# Side-chain changes in a minibinder against MobC

The starting design was a helical minibinder of 77 residues, modelled against the plasmid mobilization relaxosome protein MobC from Bacillota.

Target sequence: MEKQITKKCTARQNRTFRLSEYELRKLSEDAKAAGMNESKYLRELIVHGGVDVTHVEDRRNLIRQISGIATNINQMAKHCNESKWFGNVDVLKMTRALEEVIKLMKQLVERWR

Starting binder: NIFIKIMKKIIEIFSELFDDDEDDEEKKKKLKKAMEEIKKIMKELEKESDEEAKRLLDLLSQLDSYFEILVPLISKQ

The binder laid its first and third helices against a largely helical, hydrophobic target surface. Helix 1 and the following loop ran from around target M94 to target R59, while helix 3 followed the target from V91 to R113. All structures and binding effects described here are model predictions, not experimental findings. Each step changed the best design so far, called the parent, and was compared with it.

## Step 1: F18W

Binder F18, in the loop after helix 1, touched target R59, I63, I66 and L108 and made a backbone hydrogen bond to R59. F18W was predicted to disfavor binding. The variant could not be placed reliably, but tryptophan may have been too bulky for a site that suited phenylalanine.

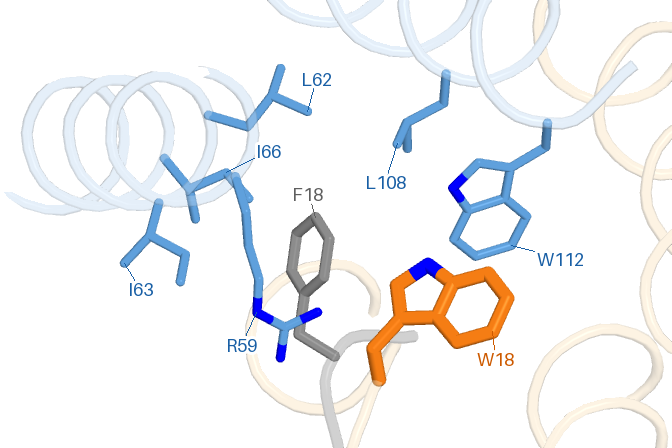
F18W overlaid on the parent's pose near target R59, I63, I66 and L108, with the old side chain gray, the new one orange and target residues blue. In every panel, a dashed line is a polar contact in that particular model; a bond that most other predictions lack is treated as absent in the text.

## Step 2: I10F and F18Q

Binder I10, in helix 1, rested on target V101, and F18 lay against I63, I66 and L108. For I10F with F18Q, predicted binding was far lower, and no dependable pose emerged. Crowding at position 10 or lost hydrophobic surface at 18 could have been responsible.

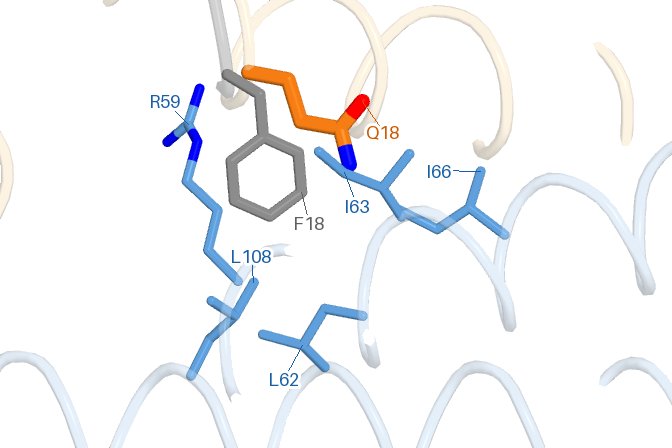
F18Q overlaid on the parent's pose near target R59, I63, I66 and L108.

## Step 3: L59E

Binder L59, in helix 3, contacted target L98, E99 and I102. The sequence containing L59E was predicted to bind much more loosely. Its pose was uncertain, but a carboxylate would probably be ill suited to two hydrophobic neighbors and another glutamate.

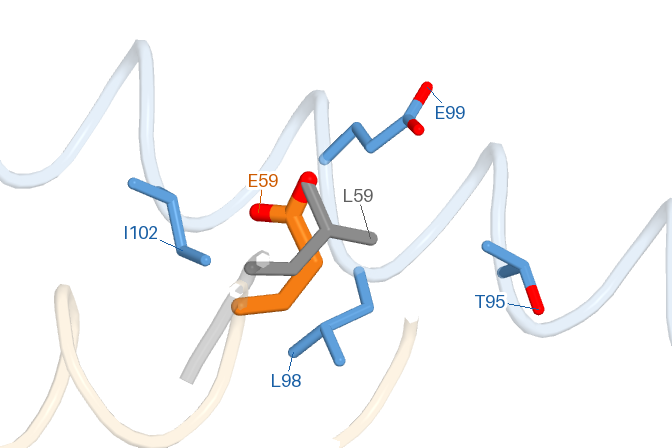
L59E with target L98, E99 and I102.

## Step 4: L60K

The neighboring binder residue, L60, touched target L98. There was reason to expect that L60K made binding much weaker. The model settled on no clear arrangement. Lysine may have disrupted hydrophobic packing against the target or within the binder.

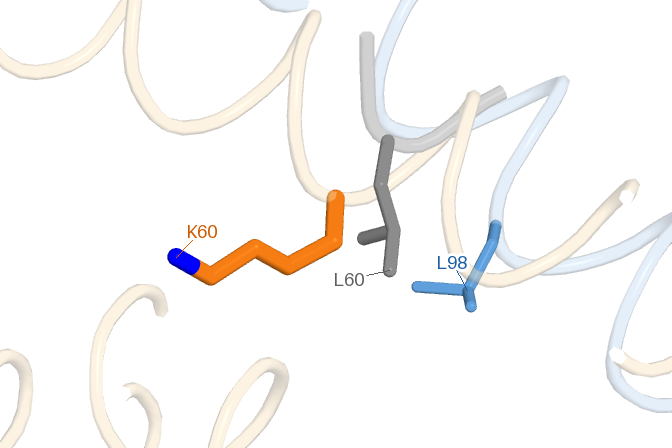
L60K with target L98.

## Step 5: I11S

Binder I11, in helix 1, pressed against target I66, A70 and I73. The predicted outcome of I11S was a large gain of affinity, and this variant became the parent.

Serine hydrogen-bonded to the backbone of target A70 and touched N74, and the binder shifted. Binder I4, M7 and I10 gained contacts with target F86, M94 and L98, respectively, while binder I10, F18 and L63 lost their packing against target V101, R59 and M105. A small polar side chain may have let the helix settle more favorably.

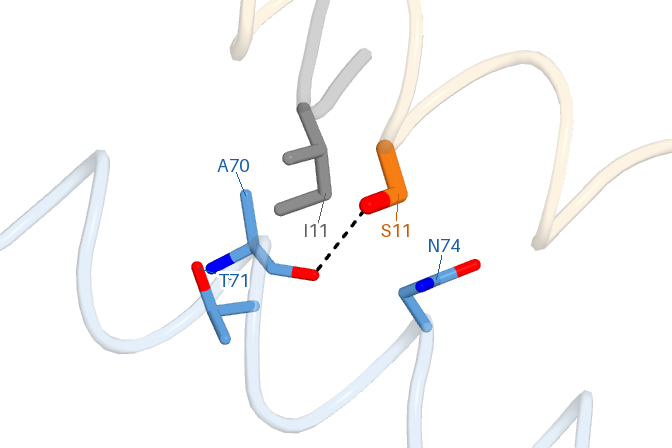
I11S near target A70, T71 and N74, with the old binder overlaid on the new pose.

## Step 6: L56K

Binder L56, in helix 3, only grazed target L98. With L56K, computed binding came out weaker than for the parent. Lysine brushed target V91 and T95 instead. Such light contacts explained little, though a charge may have been unwelcome beside this hydrophobic surface.

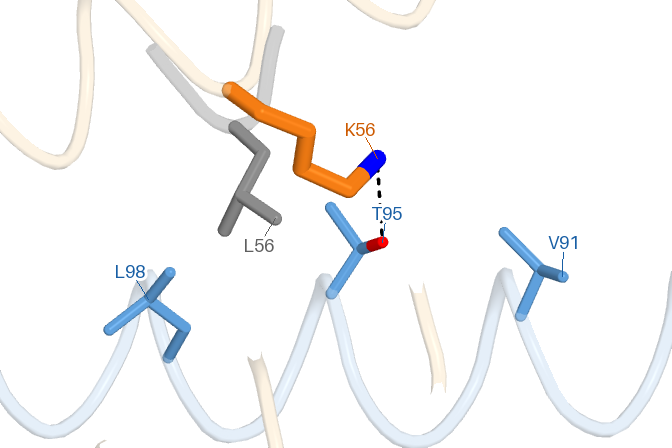
L56K with target V91, T95 and L98.

## Step 7: M7Q

Binder M7, in helix 1, lay against target I73 and M94. M7Q was predicted to disfavor binding strongly, and the complex had no reliable pose. Glutamine is nearly as long as methionine, so its polarity was the likelier problem.

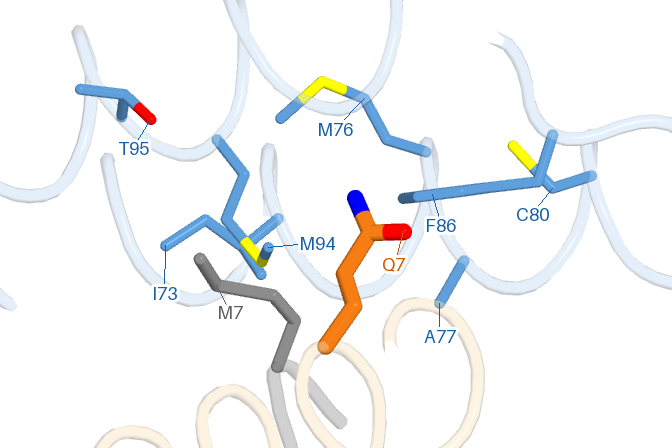
M7Q with target I73, A77, F86 and M94.

## Step 8: F18E and I69E

Binder F18 now touched target I63 and L108, while I69, in helix 3, touched target V109. For F18E with I69E, predicted binding was lower.

Binder E18 kept target I63 and hydrogen-bonded to S67 but lost L108. Binder E69 kept target V109 and formed a salt bridge with R113. Contacts along helix 1 also rearranged. The new polar bonds perhaps failed to repay the loss of the aromatic ring, although neither change was tested alone.

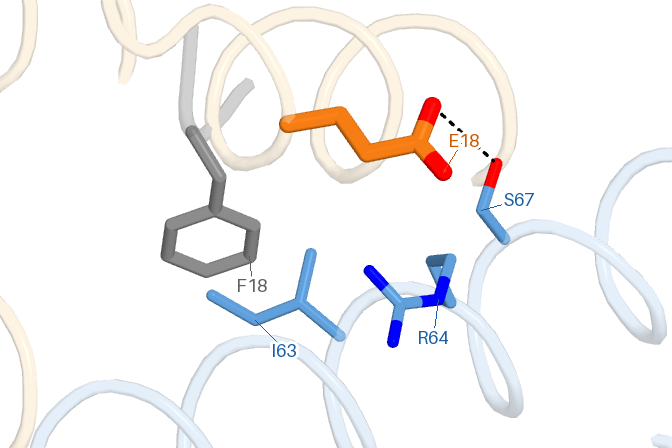
F18E near target I63, R64 and S67, with the old binder overlaid on the new pose.

## Step 9: L73V

Binder L73, late in helix 3, packed against target W112 and R113 and made a backbone hydrogen bond to W112. The sequence containing L73V was predicted to bind far more loosely. Valine touched both residues, but the hydrogen bond disappeared. Its shorter, β-branched side chain may have positioned the helix end less well.

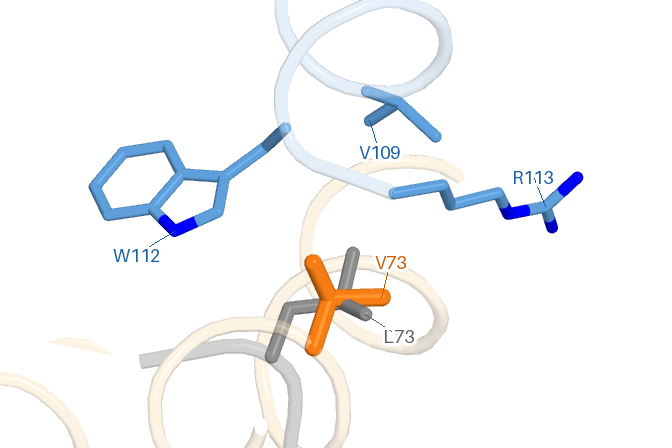
L73V with target V109, W112 and R113.

## Step 10: K76R

Binder K76, in the terminal loop, had only glancing contact with target W112 and R113. K76R was expected to make binding neither stronger nor weaker, and the parent was retained. Arginine found no lasting partner, consistent with a peripheral position.

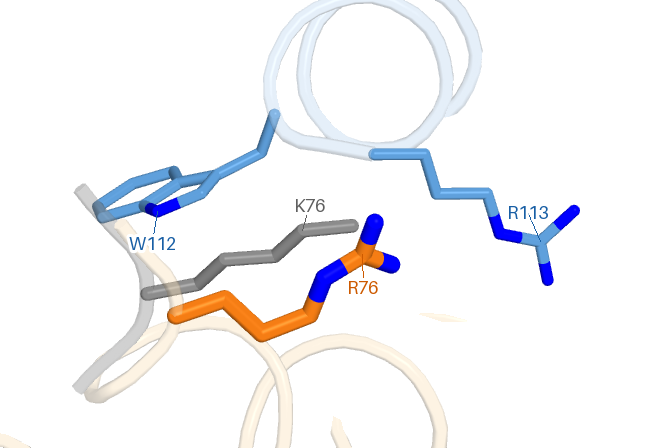
K76R with target W112 and R113.

## Step 11: Q62V

Binder Q62, in helix 3, leaned on target I102. The predicted outcome of Q62V was a large loss of affinity. Valine still touched I102. Elsewhere, binder F18 lost target L108, while binder M7 and L56 gained target F86 and M94, respectively. These contacts offered no clear explanation, though valine favors helices less than glutamine does.

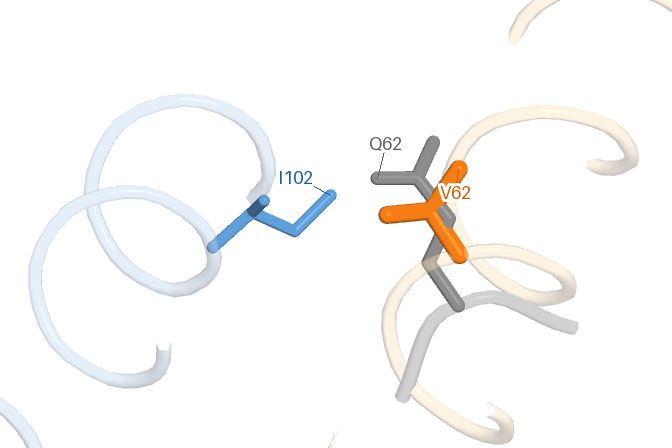
Q62V with target I102.

## Step 12: Q62N and L70F

In binder helix 3, Q62 touched target I102 and L70 touched target W112. With Q62N and L70F, computed binding came out far weaker than for the parent, and the pose was unresolved. Asparagine, like valine, is a poorer helix former than glutamine, but crowding by phenylalanine was also possible.

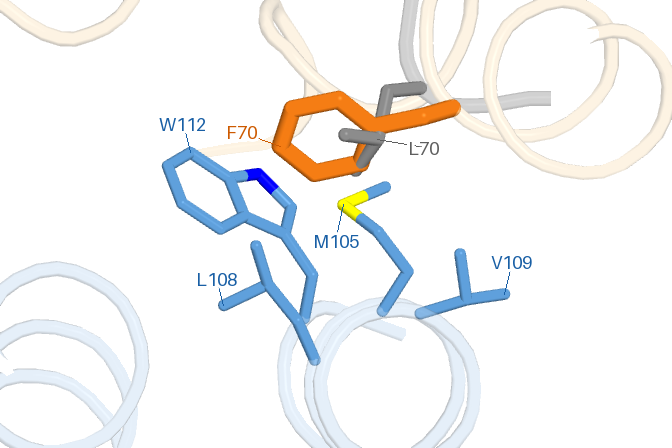
L70F with target M105, L108, V109 and W112.

## Step 13: S15M and I69E

Binder S15, in helix 1, had no persistent target contact, and I69 rested on target V109. Together, S15M and I69E were predicted to favor binding, and both passed into the new parent.

Methionine reached target A70 and N74, glutamate kept V109 while pairing with R113, and binder S11 gained target I73. Added packing and charge complementarity could both have helped. The same salt bridge had appeared in step 8, so it did not guarantee improvement.

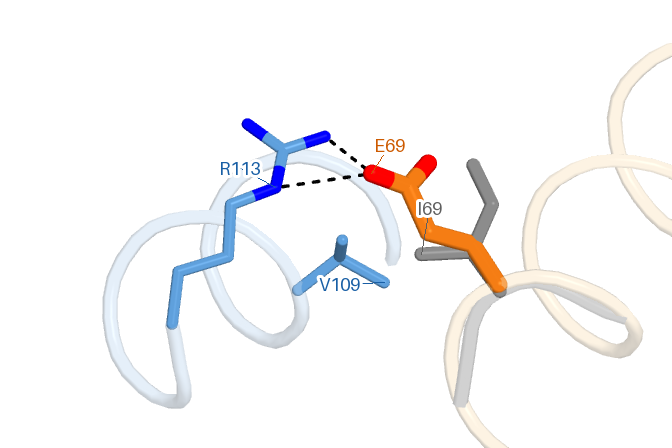
I69E with target V109 and R113.

## Step 14: I4L and R55Y

Binder I4, in helix 1, contacted target A77, C80, F86 and M94, while R55, in helix 3, formed a salt bridge with target E99. For I4L with R55Y, predicted binding was steady, and the parent stayed.

Leucine kept the same partners. Tyrosine hydrogen-bonded to E99 and touched T95, and binder F3 gained target F86. The exchanges may have been roughly equivalent or may have offset each other.

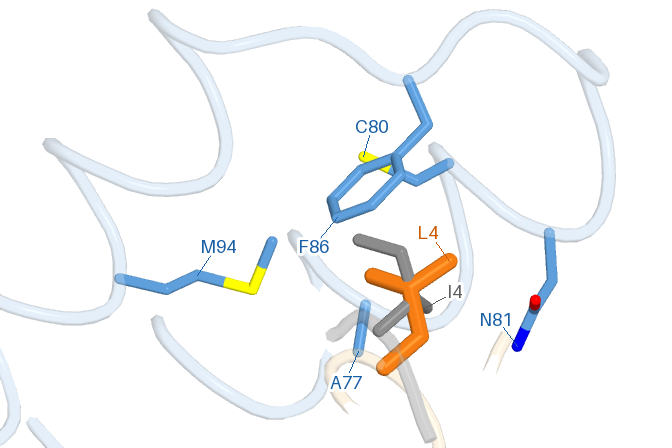
I4L with target A77, C80, F86 and M94.

## Step 15: F18E and K76E

In this parent, binder F18 packed against target I63, M105 and L108, and K76 skimmed target W112 and R113. The sequence containing F18E and K76E was predicted to bind much more loosely.

Binder E18 kept target I63 and bonded to S67 but gave up M105 and L108. Binder E76 made no stable contact, and binder I4 lost target M94. Losing the ring was again a plausible cause, though K76E could have contributed.

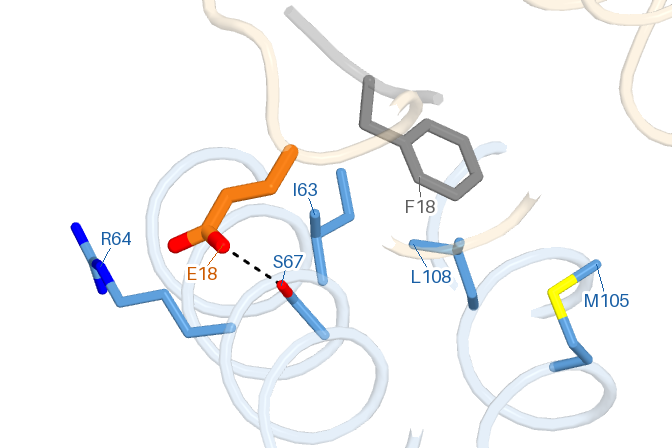
F18E with target I63, S67, M105 and L108.

## Step 16: D20P and Q77N

Binder D20, in the loop after helix 1, formed a salt bridge with target R60, while the terminal Q77 had no consistent partner. D20P with Q77N was expected to leave binding about the same, and neither was kept. Proline lost the bridge, and asparagine just reached target R59 and W112, suggesting that the bridge was dispensable in this combination.

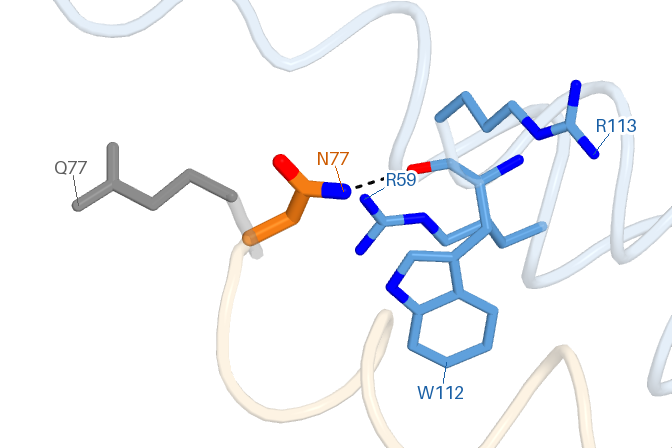
Q77N with target R59, W112 and R113.

## Step 17: M7V and K76Y

Binder M7 now contacted target I73, M94 and L98, while K76 remained at the fringe of target W112 and R113. The predicted outcome of M7V with K76Y was a loss of affinity.

Valine kept M94 but traded I73 and L98 for A77 and F86. Tyrosine found no steady partner, and binder N1 lost target F86. Alongside M7Q, this suggested that position 7 needed both reach and hydrophobicity, although M7V was not isolated.

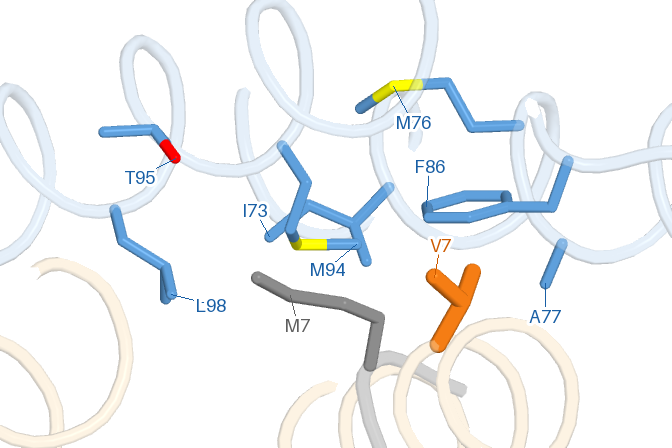
M7V with target I73, A77, F86, M94 and L98.

## The final design and what MobC favors

The best design carried I11S, S15M and I69E. It had a confidently modelled interface and was predicted to bind far better than the starting design.

Final binder: NIFIKIMKKISEIFMELFDDDEDDEEKKKKLKKAMEEIKKIMKELEKESDEEAKRLLDLLSQLDSYFEELVPLISKQ

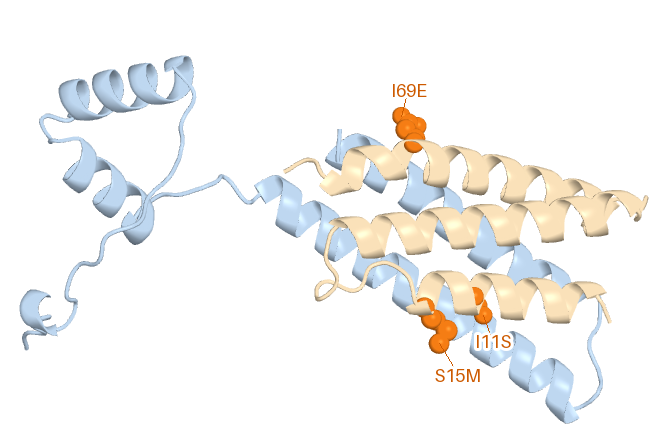
The final complex, with the target pale blue, the binder pale orange and side chains that differ from the start as orange spheres.

The predictions favored hydrophobic side chains of suitable shape at the heart of the interface: binder M7 against target I73, M94 and L98, binder F18 against target I63, M105 and L108, and binder L59 against target L98 and I102. Binder L73 at target W112 was preferred to valine, and Q62 beside target I102 to a shorter, branched residue.

The clearest predicted gain came from a small polar residue at binder position 11, where serine ultimately hydrogen-bonded to target N74. Methionine at binder 15, covering target A70 and N74, and glutamate at binder 69, facing target R113, were favored as a pair. Binder positions 4, 20, 55, 76 and 77 tolerated some substitutions, mostly tested in pairs.

The predictions argued against charges at binder positions 56, 59 and 60, a polar or short side chain at 7, and a bulkier or polar replacement for F18, even one offering a new hydrogen bond.